The target is a VOC domain-containing protein from Actinomycetota, and the sequence shown may be one domain of it. The site spans several strands, the neighboring loops and a few helical residues.

Target sequence: MAGEPSFFEIGVADPERGRAFYGALFGWTFEPGTTEGGGFALNTGGVPGGIHGGDPGATPYLFFRVDDLDAAAAQVRDLGGTVDEPADESGDSDESAARFGRFRLCRDDQGSPFGLHEPPRSG

Starting binder, a nanobody (VHH): EVQLVESGGGLVQPGRSLTLSCAASGFAFSESQMGWYRQAPGKQRELVAAIRGGGTAYADSVKGRFTISRDNAKNSIYLQMNSLRPEDTALYYCARNQPEPGGLLVDRWGQGTQVTVSS

Predicted structure:
Amino acid sequence: MAGEPSFFEIGVADPERGRAFYGALFGWTFEPGTTEGGGFALNTGGVPGGIHGGDPGATPYLFFRVDDLDAAAAQVRDLGGTVDEPADESGDSDESAARFGRFRLCRDDQGSPFGLHEPPRSG
Amino acid sequence: EVQLVESGGGLVQPGRSLTLSCAASGFAFSESQMGWYRQAPGKQRELVAAIRGGGTAYADSVKGRFTISRDNAKNSIYLQMNSLRPEDTALYYCARNQPEPGGLLVDRWGQGTQVTVSS
Repeated sequence: MAGEPSFFEIGVADPERGRAFYGALFGWTFEPGTTEGGGFALNTGGVPGGIHGGDPGATPYLFFRVDDLDAAAAQVRDLGGTVDEPADESGDSDESAARFGRFRLCRDDQGSPFGLHEPPRSG
Repeated sequence: EVQLVESGGGLVQPGRSLTLSCAASGFAFSESQMGWYRQAPGKQRELVAAIRGGGTAYADSVKGRFTISRDNAKNSIYLQMNSLRPEDTALYYCARNQPEPGGLLVDRWGQGTQVTVSS
């Protein structure tokens, strides 16, 4: 229903080196990501993920499933957390949303980061 | 409301230096991934430098010449541009990034500040 981890994202400086490292370590398989030359989608056999470049020193991003992203974001705020506002038209693209779902970065009421993920509709 | 306001652009001679500034508001600045992008006439916008926490990344064309830095007390990032070349001429944008599946989306752009390097 909601609250289970449903997506993760790894930030690195160089996604080709990241693919080599994690491919060798875990046997993940890789497909083109949402940004040309910017990263890869990951197939782990379980929770799907991504890896992207230009983000050295990032801790992994962890996203938790929700059924309604807008409602969940409102509740995060009601509980004392914060939700990063998306860019206007450059937020969740229709193609990315259809392939991966919709995402928001948040902080809880103590400032700890987490993500919300509304998975794509079945079809 | 997220706002990013660039300043510091101008006309300079080759070999000289400029410092760009970007004042940010409306989000948790210290943990955000921020970057400088540029767009030369007729070209696509490209990443110049990025910063998150203590980590930095640079485009190959600017390594050793440009330095990105962050001042969390002032909610600002900076781009120190040394040894400027005519090919550095571009509109420079401050940006906040968000991860996407296998990618990095700029979710907020500044309005840009022009840098022109010419004799």

All structures and changes in binding described here are computed, and none has been checked by experiment. Numbering runs sequentially along each chain instead of following an antibody scheme. Every substitution is in the binder and is made on the baseline, the best design so far.

## Design 1

Does the Gln33→Leu/Arg52→Asp variant hold the target more tightly? The prediction is yes, and it becomes the baseline.

In CDR1, Leu33 still rests against target Asp55 but lacks glutamine's hydrogen bond to the Gly54 backbone. In CDR2, Arg52 reaches target Tyr61, whereas the shorter Asp52 hydrogen-bonds to the backbone of target Gly57 and Ala58. A carboxylate suits backbone NH groups, which may outweigh the nearby negative charge of target Asp55. This comparison cannot separate the two substitutions.

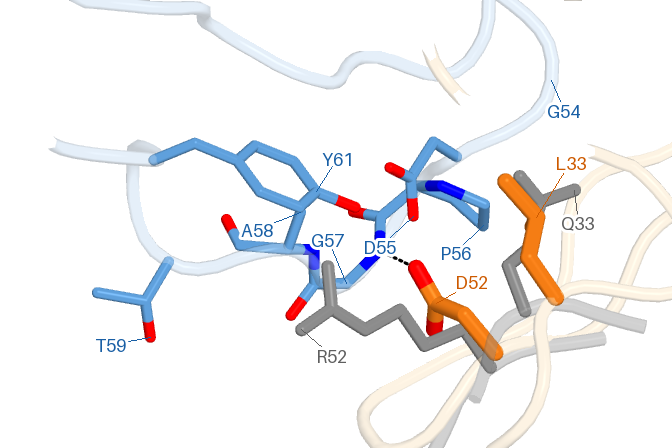
Arg52→Asp and Gln33→Leu, with old side chains in gray, new ones in orange, and target residues, including Asp55, Gly57, Ala58 and Tyr61, in blue. Here and below, any dashes link polar atoms that lie close in one sampled model; some don't hold up in repeat predictions, and the text doesn't count them.

## Design 2

How would you describe the impact of Ala57→Leu/Arg96→Lys/Glu100→Asp on binding? Positive, according to the model, so all three carry forward.

Leu57 keeps alanine's contacts with target Ala13 and Pro56 and also covers Gly54 and Asp55. In CDR3, Lys96 forms a salt bridge with target Asp84, where arginine only skims the surface. Asp100 adds a hydrogen bond to its contact with target Thr34. Any of these could contribute.

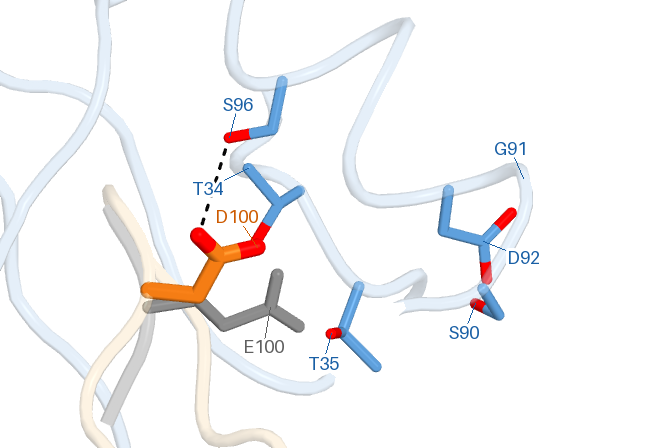
Glu100→Asp near target Thr34, Ser90 and Asp92.

## Design 3

Is Asp52→Arg/Lys96→Arg a better binder, a worse one, or equivalent? It is predicted to be worse, and the baseline stands.

Arg52 gains a salt bridge with target Asp55 and a hydrogen bond to Tyr61, but gives up the bonds to Gly57 and Ala58. Arg96 trades the salt bridge with target Asp84 for a bond to the Glu85 backbone. Either exchange may be responsible.

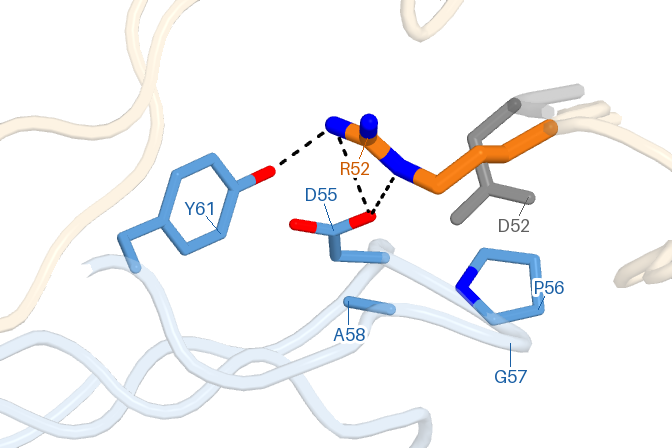
Asp52→Arg beside target Asp55, Ala58 and Tyr61.

## Design 4

Should Pro101→Tyr/Asp107→Ala be considered a downgrade from the baseline? Yes, a large predicted downgrade.

Pro101 in CDR3 nestles among target Phe7, Phe100 and Phe103 while its backbone hydrogen-bonds to Thr34. The bulkier tyrosine lies against target Glu9, Phe63, Phe103 and Leu105 instead, and the binder shifts. Ala107 loses aspartate's hold on target Pro86 and Ala87. A poor fit for tyrosine is plausible, though both substitutions may matter.

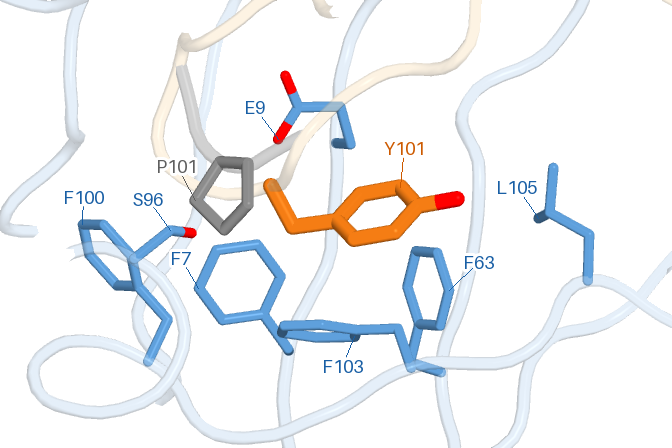
Pro101→Tyr among target Phe7, Phe63, Phe100 and Phe103.

## Design 5

Is binding diminished in the Ser30→Met/Gly102→Asp variant? Yes, modelled binding falls sharply.

Met30 in CDR1 loses a backbone hydrogen bond to target Arg107. Gly102 bonds through its backbone to target Glu9 and Gly39, whereas Asp102 bonds to target Thr34, pairs with Arg99 and presses against Ala41 and Phe100. Placing a charge against nonpolar groups may cost more than the new bonds return, but that effect is not isolated.

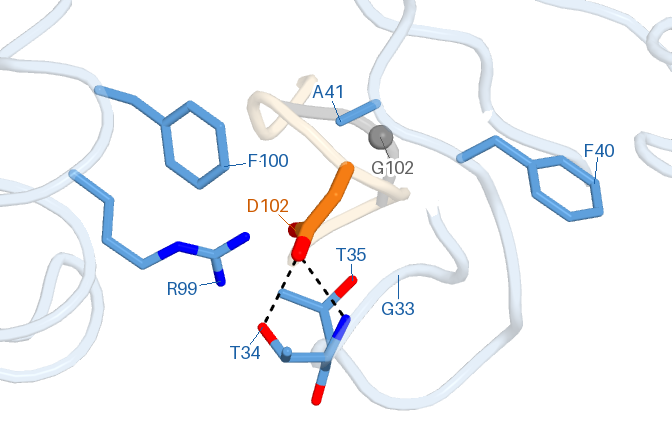
Gly102→Asp with target Thr34, Ala41, Arg99 and Phe100.

## Design 6

Is the effect of Asp52→Arg alone on affinity positive, negative, or null? The computed effect is strongly negative.

Arginine again pairs with target Asp55 and loses the bonds to Gly57 and Ala58. Binder Leu47 and Ala50 also lose contacts with that loop. This suggests that fitting the loop's backbone matters more than complementing its charge. The contacts do not clearly explain why the penalty is milder in Design 3, which also carries Arg96.

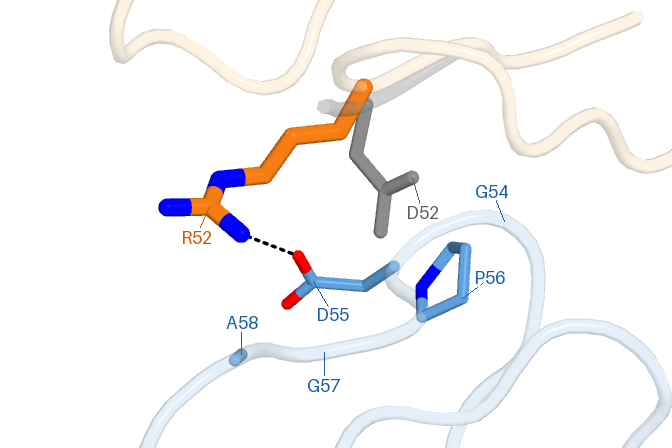
Asp52→Arg along target Gly54 to Ala58, with the old binder overlaid on the new pose.

## Design 7

Does the Leu57→Gly/Pro101→Tyr variant grip the target more tightly? Seemingly not; its predicted grip loosens greatly.

The model finds no reliable placement, so the new contacts are unknown. Glycine removes the side chain that covers target Ala13 and Gly54 to Pro56, and tyrosine replaces the proline seated among the target's phenylalanines. Two parts of the interface may therefore suffer at once.

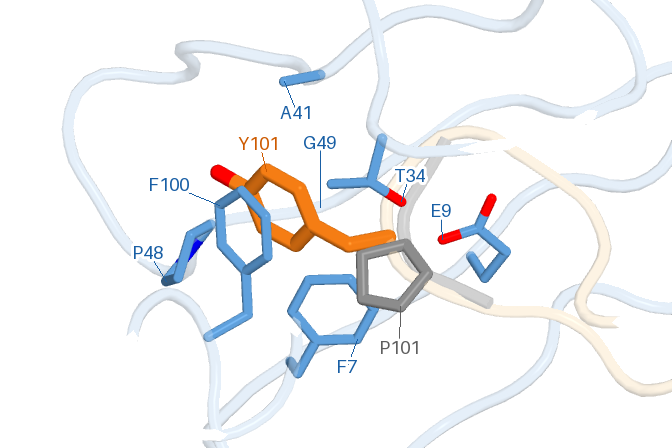
Pro101→Tyr with target Phe7, Glu9, Thr34 and Phe100.

## Design 8

What impact does Gln98→Arg/Pro101→Tyr have on binding? A very negative one is expected.

Again, the binder's position is too uncertain to read contacts from. In the baseline, Gln98 only grazes target Pro86, which makes the closely surrounded Pro101 the likelier source of the loss. Tyr101 also accompanies steep drops in Designs 4 and 7, although always with another substitution.

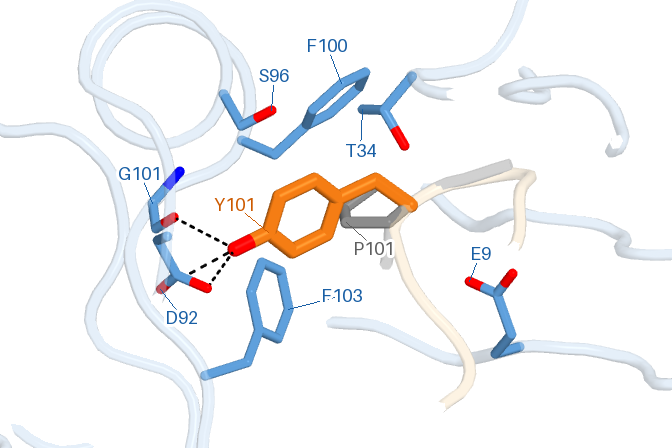
Pro101→Tyr with target Thr34, Phe100 and Phe103.

## Design 9

How does Asp100→Tyr/Gly102→Phe rate: better binder, worse binder, or equivalent? Far worse, by prediction.

Tyr100 abandons the hydrogen bond to target Thr34 and lies against Phe63, Phe103 and Leu105. Phe102 keeps the backbone bond to target Glu9 and meets Phe7, Ala41 and Phe100, among others. Both rings reach residues that binder Pro101 touches in the baseline, so the added bulk may disturb how CDR3 sits.

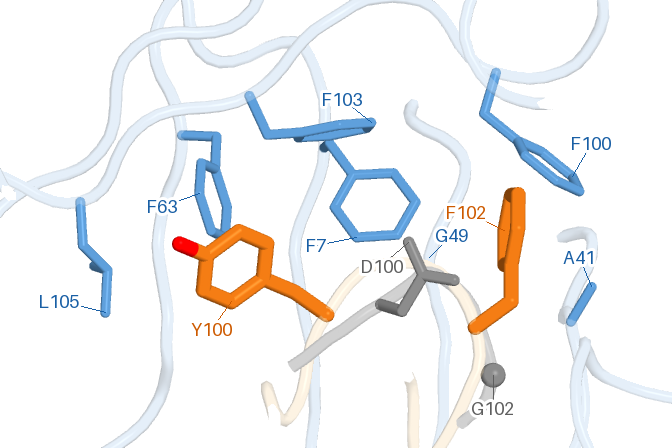
Gly102→Phe and Asp100→Tyr among target Phe7, Phe63, Phe100 and Phe103.

## Design 10

Would Leu33→Glu/Asp52→Ile/Gly102→Val count as a downgrade? Yes, the model makes it a severe one.

No dependable complex emerges, so any explanation rests on the old contacts. Glu33 could put a negative charge beside target Asp55. Ile52 cannot make aspartate's side-chain hydrogen bonds, and branched Val102 may hinder the backbone's approach to target Glu9 and Gly39.

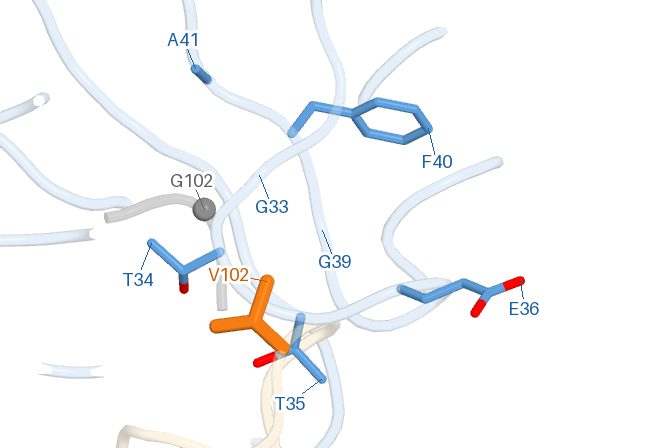
Gly102→Val near target Thr34, Gly39 and Ala41, with the variant overlaid on the baseline's pose.

## Design 11

Is binding diminished by Asp100→Lys? No; it is predicted to be enhanced, and this design becomes the baseline.

Lysine stays against target Thr34 and gives up aspartate's hydrogen bond to it. In exchange it forms a salt bridge with target Asp92 and a hydrogen bond to the Ser90 backbone. As the only substitution it earns the credit, probably because a long, positive side chain can reach this acidic stretch.

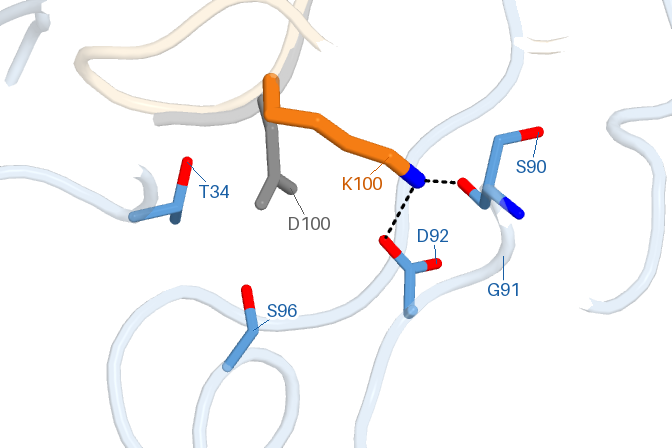
Asp100→Lys beside target Thr34, Ser90 and Asp92.

## Design 12

Is the effect of Phe27→Tyr/Ser30→Asn/Gly103→Val on affinity positive, negative, or null? Negative, as computed.

Tyr27 loses a faint contact with target Asp84, and Asn30 loses the backbone bond to target Arg107. Val103, like glycine, only brushes the target, yet binder Pro99 parts from target His52 and binder Lys100 loses its bond to target Ser90. Valine may reshape CDR3, though the CDR1 substitutions could share the blame.

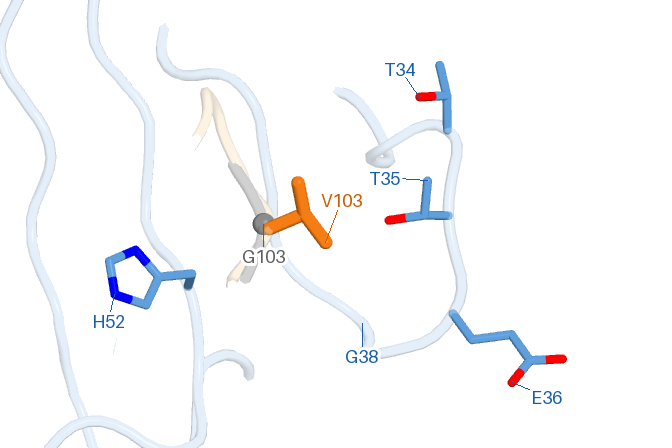
Gly103→Val near target Thr35, Glu36 and His52.

## Design 13

Does the Gly103→Glu/Asp107→Ser variant hold on more tightly? Apparently not; its modelled hold weakens.

Glu103 gains hydrogen bonds to target Thr35, but Ser107 loses those to target Ala87 and Ser90. Binder Pro99 and Lys100 lose the same contacts as in Design 12. The new bonds seem insufficient to offset these losses.

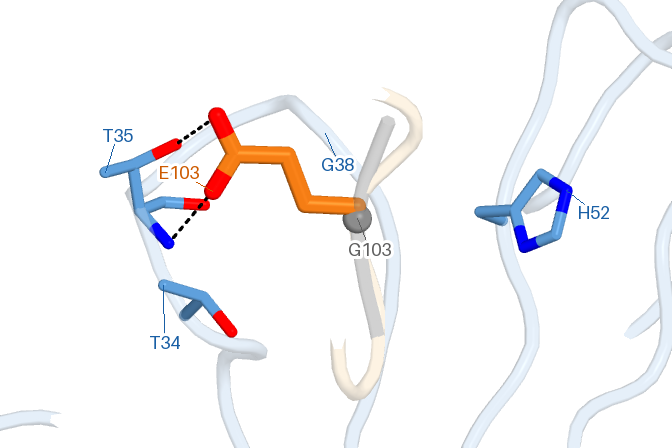
Gly103→Glu beside target Thr34, Thr35 and His52.

## Design 14

How would you describe the impact of Gly103→His on binding? The predicted impact is strongly negative.

Histidine, like glycine, makes only glancing contacts around target Glu9, Thr34 and His52, so its own contacts explain little. However, binder Pro99 again leaves target His52, and binder Lys100 and Asp107 both lose hydrogen bonds to target Ser90. Glycine probably permits a loop shape that larger residues disturb.

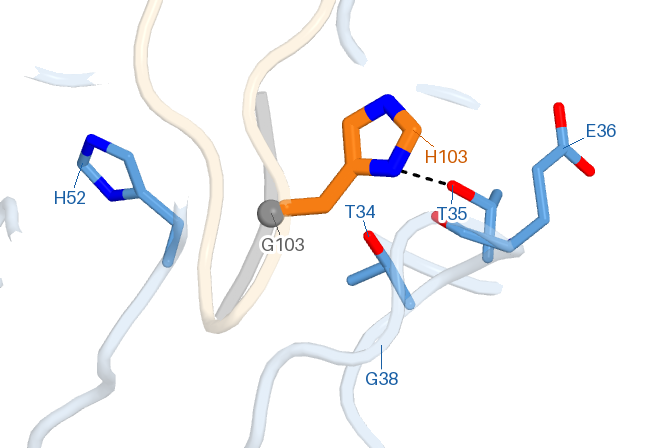
Gly103→His near target Thr34, Glu36 and His52.

## Design 15

Does Leu57→Ser/Pro101→Glu/Gly103→Arg give a better, worse, or equivalent binder? A much worse one is predicted.

The binder cannot be placed with confidence. Judging from the baseline, serine offers less nonpolar surface to target Ala13 and Pro56, glutamate brings charge toward the target's phenylalanines, and arginine replaces a sensitive glycine. Their separate costs are unknown.

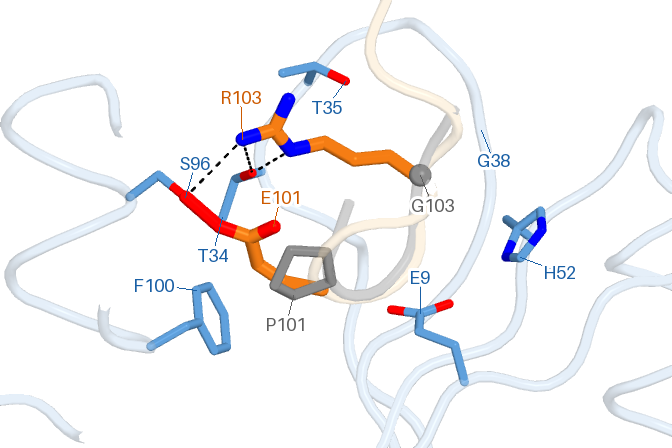
Pro101→Glu and Gly103→Arg with target Glu9, Thr34, His52 and Phe100.

## What the predictions favor

Design 11 is the best overall and is predicted to bind far better than the start. It carries Gln33→Leu/Arg52→Asp/Ala57→Leu/Arg96→Lys/Glu100→Lys.

Final sequence: EVQLVESGGGLVQPGRSLTLSCAASGFAFSESLMGWYRQAPGKQRELVAAIDGGGTLYADSVKGRFTISRDNAKNSIYLQMNSLRPEDTALYYCAKNQPKPGGLLVDRWGQGTQVTVSS

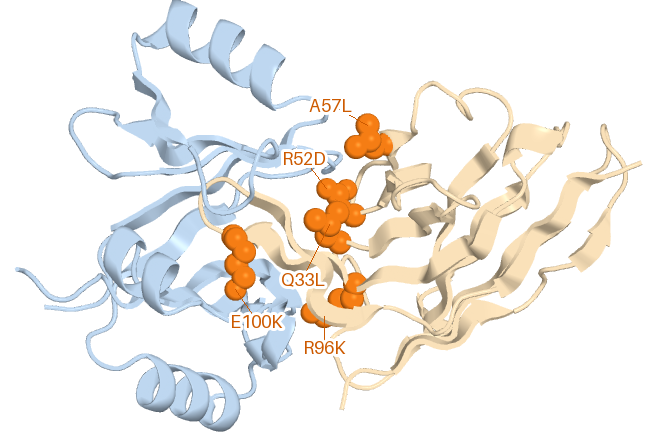
The final complex, with the target in pale blue, the binder in pale orange, and side chains that differ from the start as orange spheres.

In CDR3, the predictions favor a long, positive residue followed by a compact turn. Lys100 reaches target Asp92, Pro101 sits among target Phe7, Phe100 and Phe103, and Gly102 offers its backbone to target Glu9 and Thr34. Gly103 appears to preserve the loop's shape. Single substitutions support Lys100 and Gly103, while the evidence for Pro101 and Gly102 comes from combinations.

Along the target loop from Gly54 to Ala58, they favor a short hydrogen-bond acceptor, Asp52, accompanied by nonpolar Leu33 and Leu57. Elsewhere, binder Lys96 pairs with target Asp84, and binder Asp107 bonds to target Ala87 and Ser90. Of these five binder positions, only 52 is tested alone.

The predictions disfavor arginine at binder position 52, aromatic or charged replacements for Pro101, and added side chains at 102 and 103, even when these bring a new salt bridge or hydrogen bond.